Q: The target is the DUF7053 domain-containing protein from Ophiocordyceps australis.

Target sequence: MSLTRHLVFSTSRPLPNSSRPAALSFLHNHLAMIDTNPLVVSRRRIPPPAPDNDAATQWYAITDKLFGGLTTVEYTCSMQDTPTGLRTHCRAPLGVQIAALWTLEGDEALSLREDVDLQCNALLAPFVKRTLLQSHATLVELLAQETRPKE

Starting minibinder: GEEGTVTLEVDEDSDPDAVEALRRFDRAYIEAFDELPDEGLDDAELMLAQMLRGLATLSRPQAQAVARYLVEHGIISPDGYAGRAVARAVQ

Backbone model:
């Protein structure tokens, strides 16, 4: 007997003073994208865990610290560059699966959209969503700092 | 919407009273999360606080059934701080 929560949500945040090519280049930097989560303590590229994966999809093993650093969790994420952003699918223990689609929208007034499809144990879902929202905010701040046009 | 869809898988041997207890716990757990302030607690403290508030809305037998579920599915460790706090709360 188990409870599974399926939660679908979208967020969008403006990227003032960022260029589209620079923002797209950042989104395609897989390690930079992983490191937007402040809980990450290590990550490494791995071969696909299943034999039928698309060759254009890259896989990573990621370790987060939990509970203020008392323990860690290892999970896997696939990452696939798209023309407008990045597609990710993470799988973690306790049945956590997170599919995300990052999309750069606009030209002159850029925004960064994240579409999330979260499936996990119902008790963990609010905390996973909170972490994802915090990571999105952090990512936007990093993008604004690193993609700001000079002058 | 924001709360999403809750799916409960019930096998043929599931105790109907345990299923009902888990459904009530989940509803109370989510409601308590929406009411808790985000500030001043780390995620582990907040998660435990929500579990305890959810358990407090149940009868003692229901709370004990939910506590067993949490241990059996590895959500809490019976030897950890959260597991001991839950065990005390459902005694």
């Amino acid at each position: 007997m188990s409870l599974t929560r399926h939660l679908v949500f979208s967020t969008s945040r403006p990227l003032p003073n960022s260029s589209r090519p620079a923002a797209l280049s950042f989104l395609h930097n897989h390690l930079a994208m992983i490191d937007t989560n402040p809980l990450v303590v290590s990550r490494r590229r791995i071969p696909p865990p299943a034999p039928d994966n698309d060759a254009a999809t890259q896989w990573y093993a990621i370790t987060d610290k939990l509970f203020g650093g008392l323990t860690t969790v290892e999970y896997t994420c696939s990452m696939q560059d798209t023309p407008t952003g990045l597609r990710t699918h993470c799988r973690a223990p306790l049945g956590v699966q997170i599919a995300a689609l990052w999309t750069l929208e606009g030209d002159e007034a850029l925004s960064l959209r994240e579409d999330v499809d979260l499936q996990c144990n119902a008790l963990l879902a609010p905390f996973v969503k909170r972490t994802l929202l915090q990571s999105h905010a952090t990512l936007v701040e990093l993008l604004a700092q690193e993609t700001r046009p000079k002058e | 919407g924001e709360e999403g869809t809750v799916t409960l898988e019930v096998d043929e041997d599931s105790d109907p009273d345990a299923v009902e207890a888990l459904r009530r716990f989940d509803r109370a757990y989510i409601e308590a999360f929406d009411e808790l302030p985000d500030e001043g607690l780390d995620d582990a403290e907040l998660m435990l606080a929500q579990m305890l508030r959810g358990l407090a809305t149940l009868s003692r037998p229901q709370a004990q059934a939910v506590a067993r579920y949490l241990v059996e599915h590895g959500i809490i460790s019976p030897d950890g701080y959260a597991g001991r706090a839950v065990a005390r709360a459902v005694q």

A: Every structure and outcome discussed here is a computed prediction rather than a laboratory measurement.

Q: True or false: G4M/Y29V weakens binding.

A: True, predicted binding weakens, and the candidate has no reliable placement. Binder G4 only grazes the target, whereas Y29 rests against target L123 and hydrogen-bonds to its backbone. Valine's side chain cannot make that bond, a plausible cost, though either replacement could be responsible.

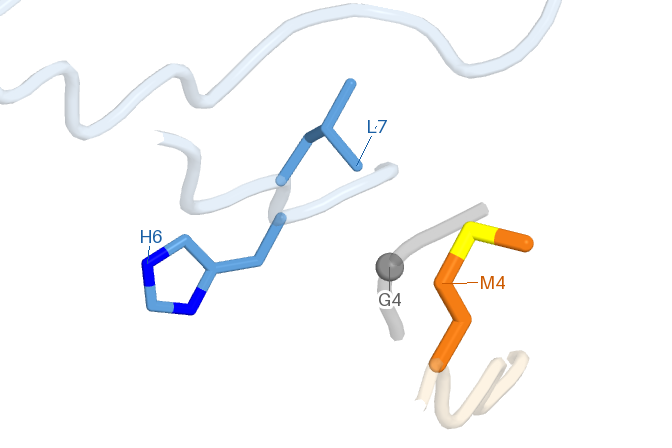
G4M on the earlier pose beside target H6 and L7, with the old residue gray, the new orange and the target's blue. In every panel, a dashed line is a polar contact in that particular model; the discussion ignores those that don't recur across predictions.

Q: Does D43E/L70Q do anything to binding at all?

A: Yes, it weakens modelled binding and leaves the pose uncertain. Binder D43 touches target F127 and forms a salt bridge with R130, while binder L70 brushes target L123. Glutamate keeps the charge but may overreach, or the polar glutamine may unsettle the third helix.

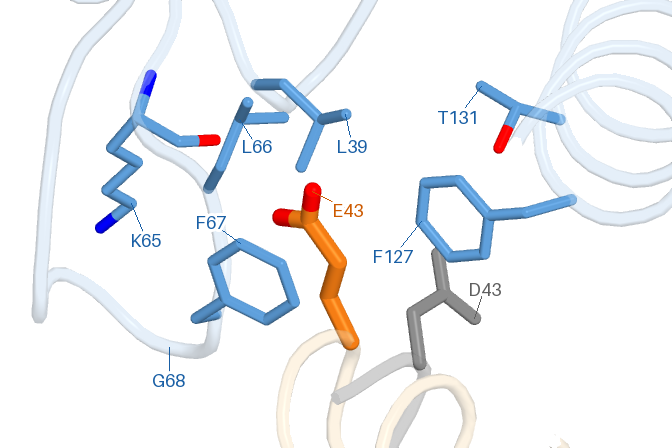
D43E near target F67, F127 and T131.

Q: Is this binder improved by L8Q/D11E?

A: It appears not; predicted binding is far worse, with no dependable pose. L8, on the binder's strand, lies against target S2 and L3, while binder D11 hardly reaches target M1. Losing leucine's hydrophobic contact is the likelier cause, though the replacements are not separated.

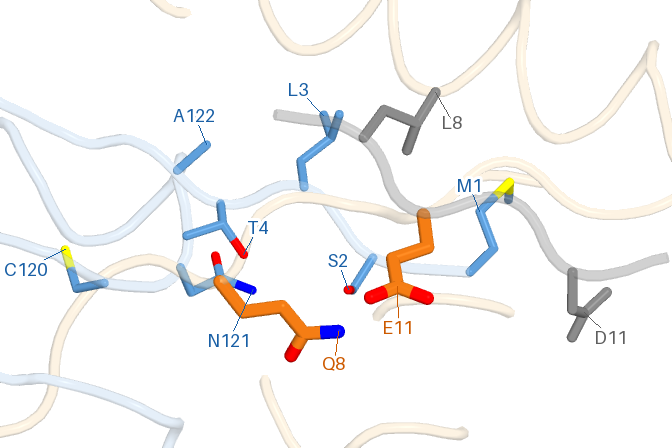
L8Q/D11E on the earlier pose, beside target M1, S2 and L3.

Q: What does V6L/T7E do to affinity?

A: It lowers predicted affinity, and no clear pose emerges. Binder V6 contacts target R5, and binder T7 pairs backbones with target T4. Both are beta-branched residues that favor strands, so replacing them may loosen that pairing.

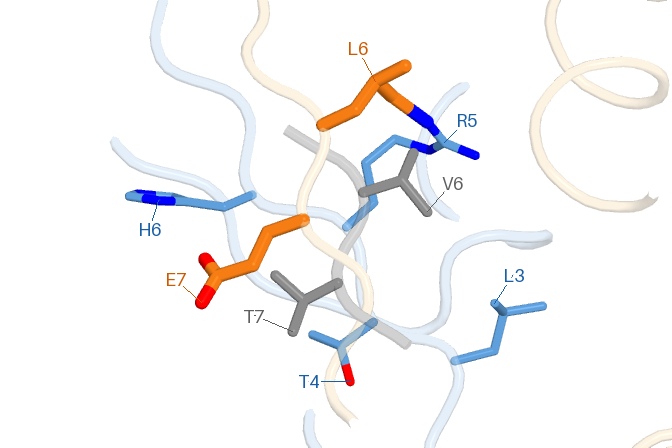
V6L/T7E opposite target L3, T4, R5 and H6.

Q: True or false: E9P makes this a weaker binder.

A: True, it is predicted to be weaker, with its placement unresolved. Binder E9 shares a backbone hydrogen bond with target S2. Proline lacks an amide hydrogen and restricts the backbone, which probably disrupts the paired strands.

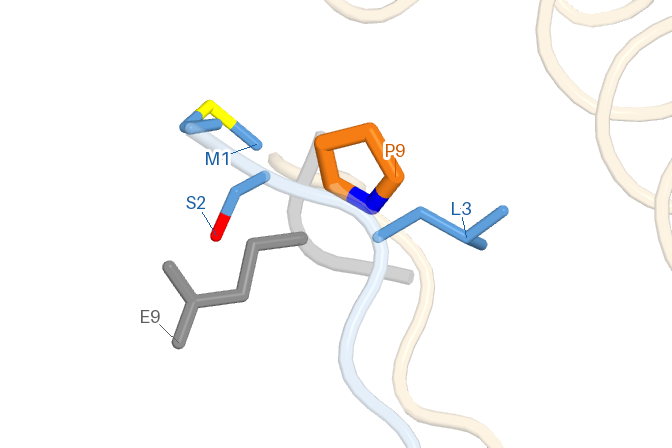
E9P beside target M1, S2 and L3.

Q: Does D26Y affect binding at all?

A: Yes, it strengthens predicted binding, and this candidate becomes the working design. On the binder's first helix, D26 touches target L3 and forms a salt bridge with R5. Tyrosine gives up the bridge but contacts target L3, A122 and L123, while binder I30 loses target R5. Covering this hydrophobic patch with a ring seems worth more than the charge pair.

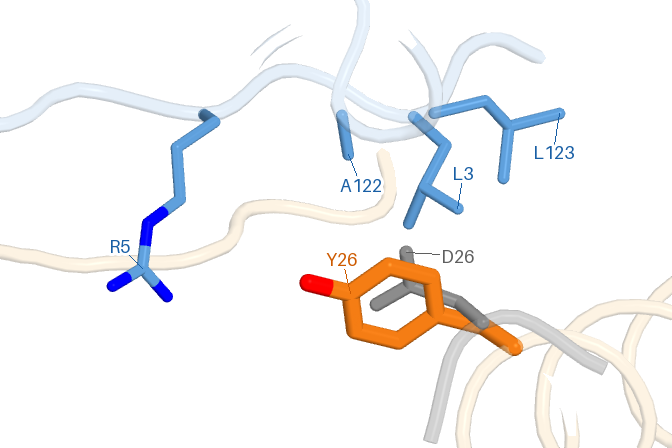
D26Y among target L3, R5, A122 and L123.

Q: Is the working design improved by F25L?

A: It appears not; computed binding worsens sharply, with no trustworthy pose. Binder F25, also on the first helix, sits against target L123. Leucine remains hydrophobic, so the ring's size or shape probably matters.

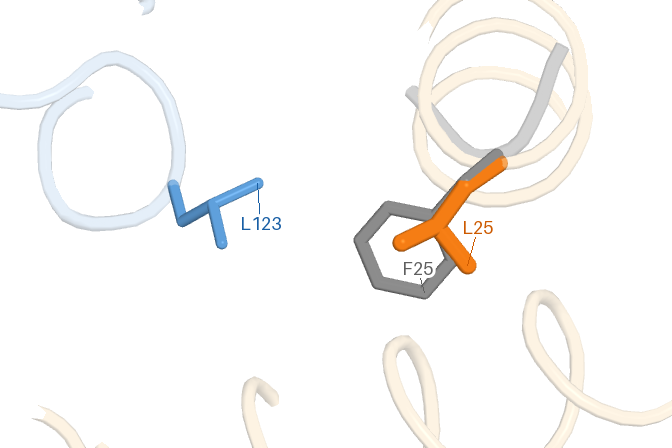
F25L on the earlier pose, next to target L123.

Q: What does I75F do to affinity?

A: It lowers predicted affinity. Binder loop residue I75 contacts target N121 and L123, and phenylalanine adds L124. However, binder M47 loses target L123 and L124, and binder Y69 loses its hydrogen bond to the backbone of target L3. The larger ring may gain its contact by displacing others.

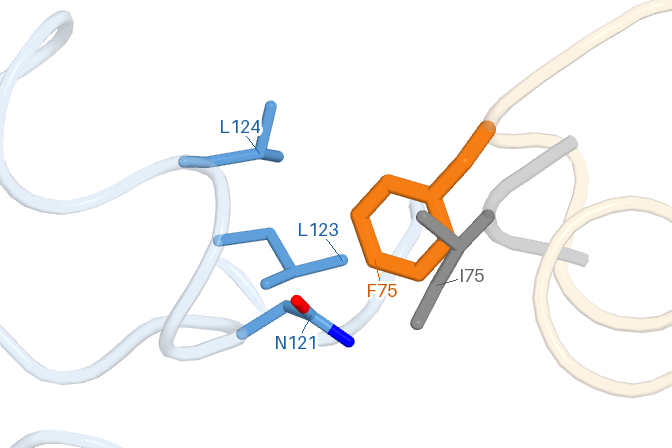
I75F beside target N121, L123 and L124.

Q: True or false: E3V/P37V weakens binding.

A: False, predicted binding strengthens, and both replacements join the working design. Binder E3 only skims the target, whereas V3 pairs backbones with target V8, plausibly because valine favors strands. Binder V37 just reaches target R130, where proline has no steady contact. Binder Q50 gains target F127 and binder I75 gains target L124, while binder M47 loses target L123 and L124. Neither replacement can take the credit alone.

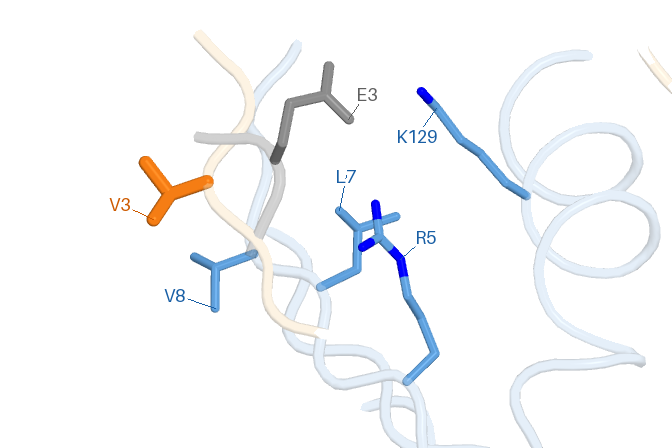
E3V near target R5, L7, V8 and K129.

Q: Does G4S/L8I do anything to binding?

A: Not really, it is predicted to be neutral, so the working design stands. Binder position 4 stays peripheral, and I8 keeps target L3 but loses M1. Binder V6 and Q50 also shed contacts, apparently at little net cost.

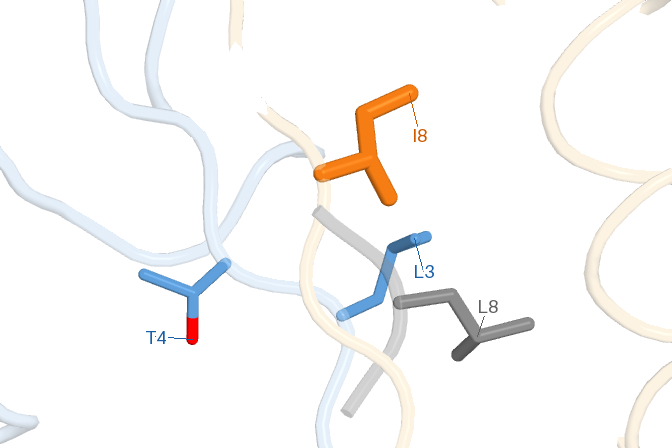
L8I beside target L3 and T4, with the old binder overlaid on the new pose.

Q: Is this binder improved by E2Y/V3I?

A: It appears not; modelled binding is much worse. Binder E2 forms salt bridges with target R5 and K129 and touches L7 and F9; tyrosine keeps only F9. The backbone bond from binder position 3 moves from target V8 to F9. Binder V6, L8 and F25 lose contacts, although Y26 and I30 gain some. Lost charge pairing and altered strand pairing may both contribute.

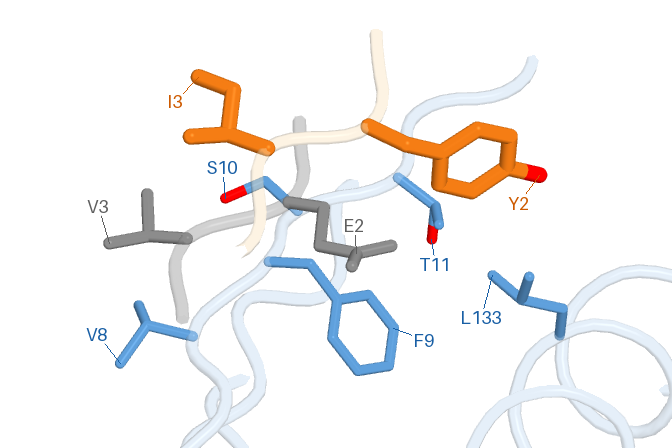
E2Y/V3I near target V8, F9 and S10, with the old binder overlaid on the new pose.

Q: What does V6A/D43V do to affinity?

A: It greatly lowers predicted affinity, leaving no reliable pose. Binder V6 lies against target L3 and R5, and alanine offers less surface. Valine cannot reproduce the salt bridge from binder D43 to target R130. Either loss could matter.

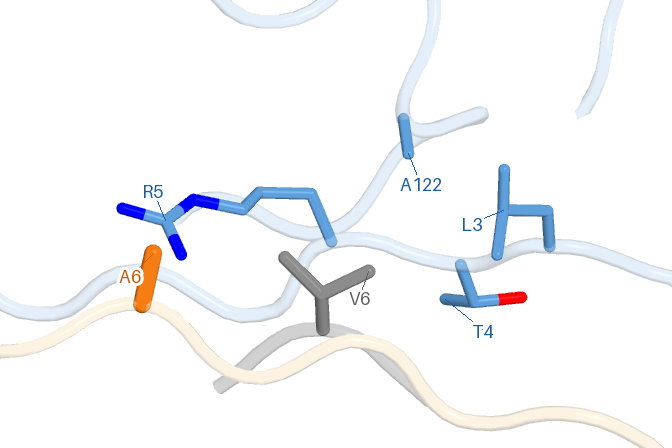
V6A on the earlier pose, near target L3, T4, R5 and A122.

Q: True or false: S14V/V19E makes this a weaker binder.

A: True, far weaker in the prediction. Binder V19 rests on target M1, which binder S14 grazes, and neither new residue holds a steady contact. The pose shifts, and despite gains elsewhere, binder E2 loses target R5, L7 and F9. A charge probably suits the hydrophobic methionine side chain poorly, though S14V may share the blame.

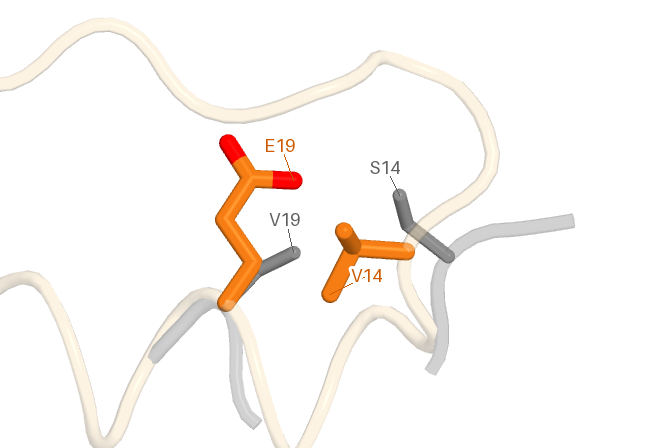
S14V/V19E, with the old binder overlaid on the new pose and no target residue close enough to draw.

Q: Does Q50R do anything to binding at all?

A: Yes, it severely weakens predicted binding. Q50, on the binder's second helix, contacts target F127, but arginine finds no lasting partner. Binder L46 also loses that ring, and binder L8 loses target M1. A long, charged side chain seems to disturb this hydrophobic cluster.

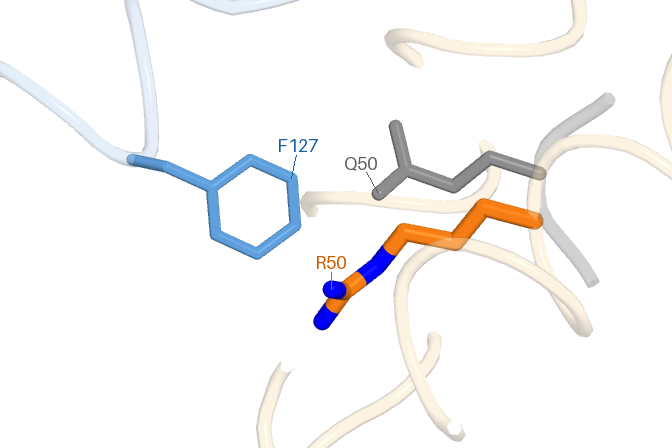
Q50R beside target F127.

Q: Is the working design improved by F33D/Q50M?

A: It appears so; predicted binding strengthens, and both replacements are kept. Binder F33 touches target P126, F127 and R130, whereas aspartate forms a salt bridge with R130. Binder D43 loses its own bridge to that arginine, and binder I75 loses target L123. Binder M50 keeps the contact with target F127, and its nonpolar chain may suit the ring better. Their separate contributions are unknown.

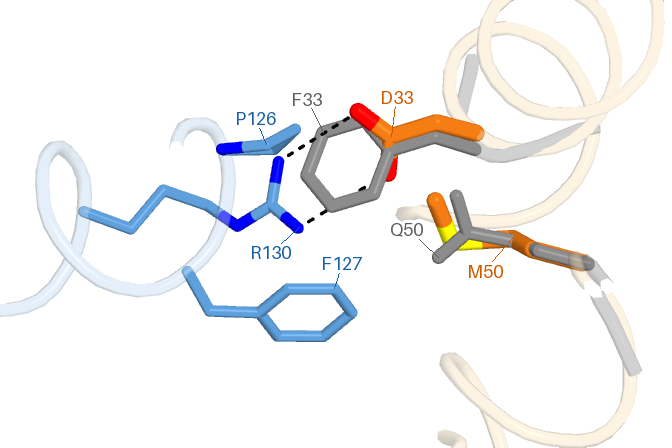
F33D/Q50M around target P126, F127 and R130.

Q: What does E2Y/Y26Q do to affinity?

A: It lowers computed affinity steeply, and the placement becomes uncertain. The candidate removes both the charge that pairs with target R5 and K129 and the ring that covers target L3, A122 and L123. Both losses plausibly hurt.

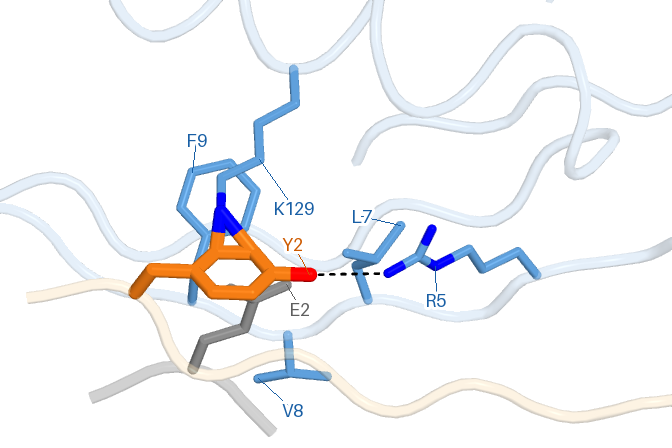
E2Y near target R5, L7, F9 and K129.

Q: True or false: L8A weakens binding.

A: True, predicted binding is much weaker. Binder L8 nestles against target M1 and L3, while alanine merely brushes S2 and L3. Binder V6, D11 and F25 lose contacts too, despite gains at V10, Y26 and I75. Since the isoleucine candidate holds steady and the glutamine candidate falls, position 8 seems to need hydrophobic bulk.

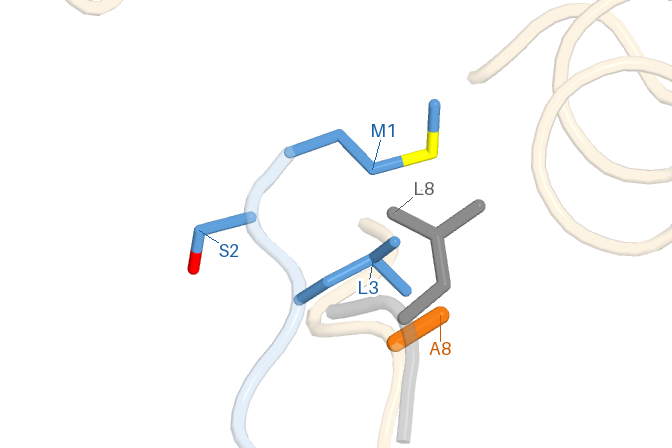
L8A beside target M1, S2 and L3.

Q: Does G4S/I75L change binding at all?

A: Not really, predicted binding is about the same, and neither replacement is kept. Binder S4 adds a hydrogen bond to target R5, and binder L75 reaches target N121 and L123 as well as L124. These added contacts do not explain the flat result.

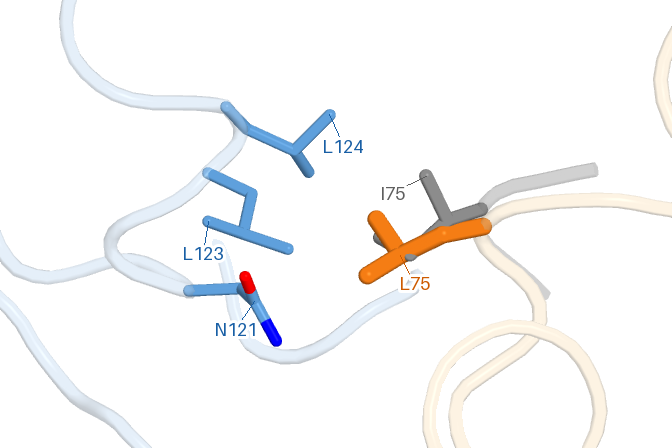
I75L beside target N121, L123 and L124.

Q: Which design comes out best overall?

A: The one carrying E3V/D26Y/F33D/P37V/Q50M, which is predicted to bind far better than the start, with a confidently modelled interface.

Its sequence: GEVGTVTLEVDEDSDPDAVEALRRFYRAYIEADDELVDEGLDDAELMLAMMLRGLATLSRPQAQAVARYLVEHGIISPDGYAGRAVARAVQ

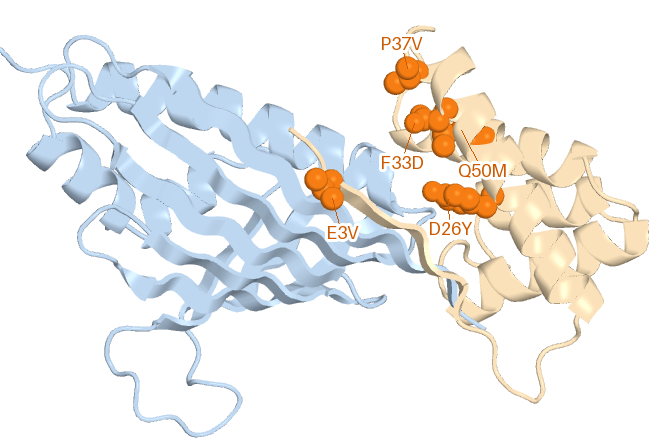
The final complex, with the target pale blue, the binder pale orange and side chains that differ from the start as orange spheres.

Q: What does this target want from a binder?

A: The predictions favor a strand whose positions 3, 5, 7 and 9 pair backbones with target V8, H6, T4 and S2. Hydrophobic binder residues V6, L8, V19 and L22 cover target M1 and L3, whose backbones hydrogen-bond with binder D11, Y69 and H73.

They also favor aromatic rings at binder positions 25, 26 and 29 around target L123, a medium aliphatic side chain at 75 beside target L124, and nonpolar ones at 46, 47 and 50 against target F127. Acidic residues complete the interface, with binder E2 facing target R5 and K129, and binder D33 facing target R130.

They disfavor proline at binder position 9, alanine at 8, leucine at 25, arginine at 50 and phenylalanine at 75. Paired replacements also suggest, less directly, avoiding a charge at 19 or the loss of the acid at 2.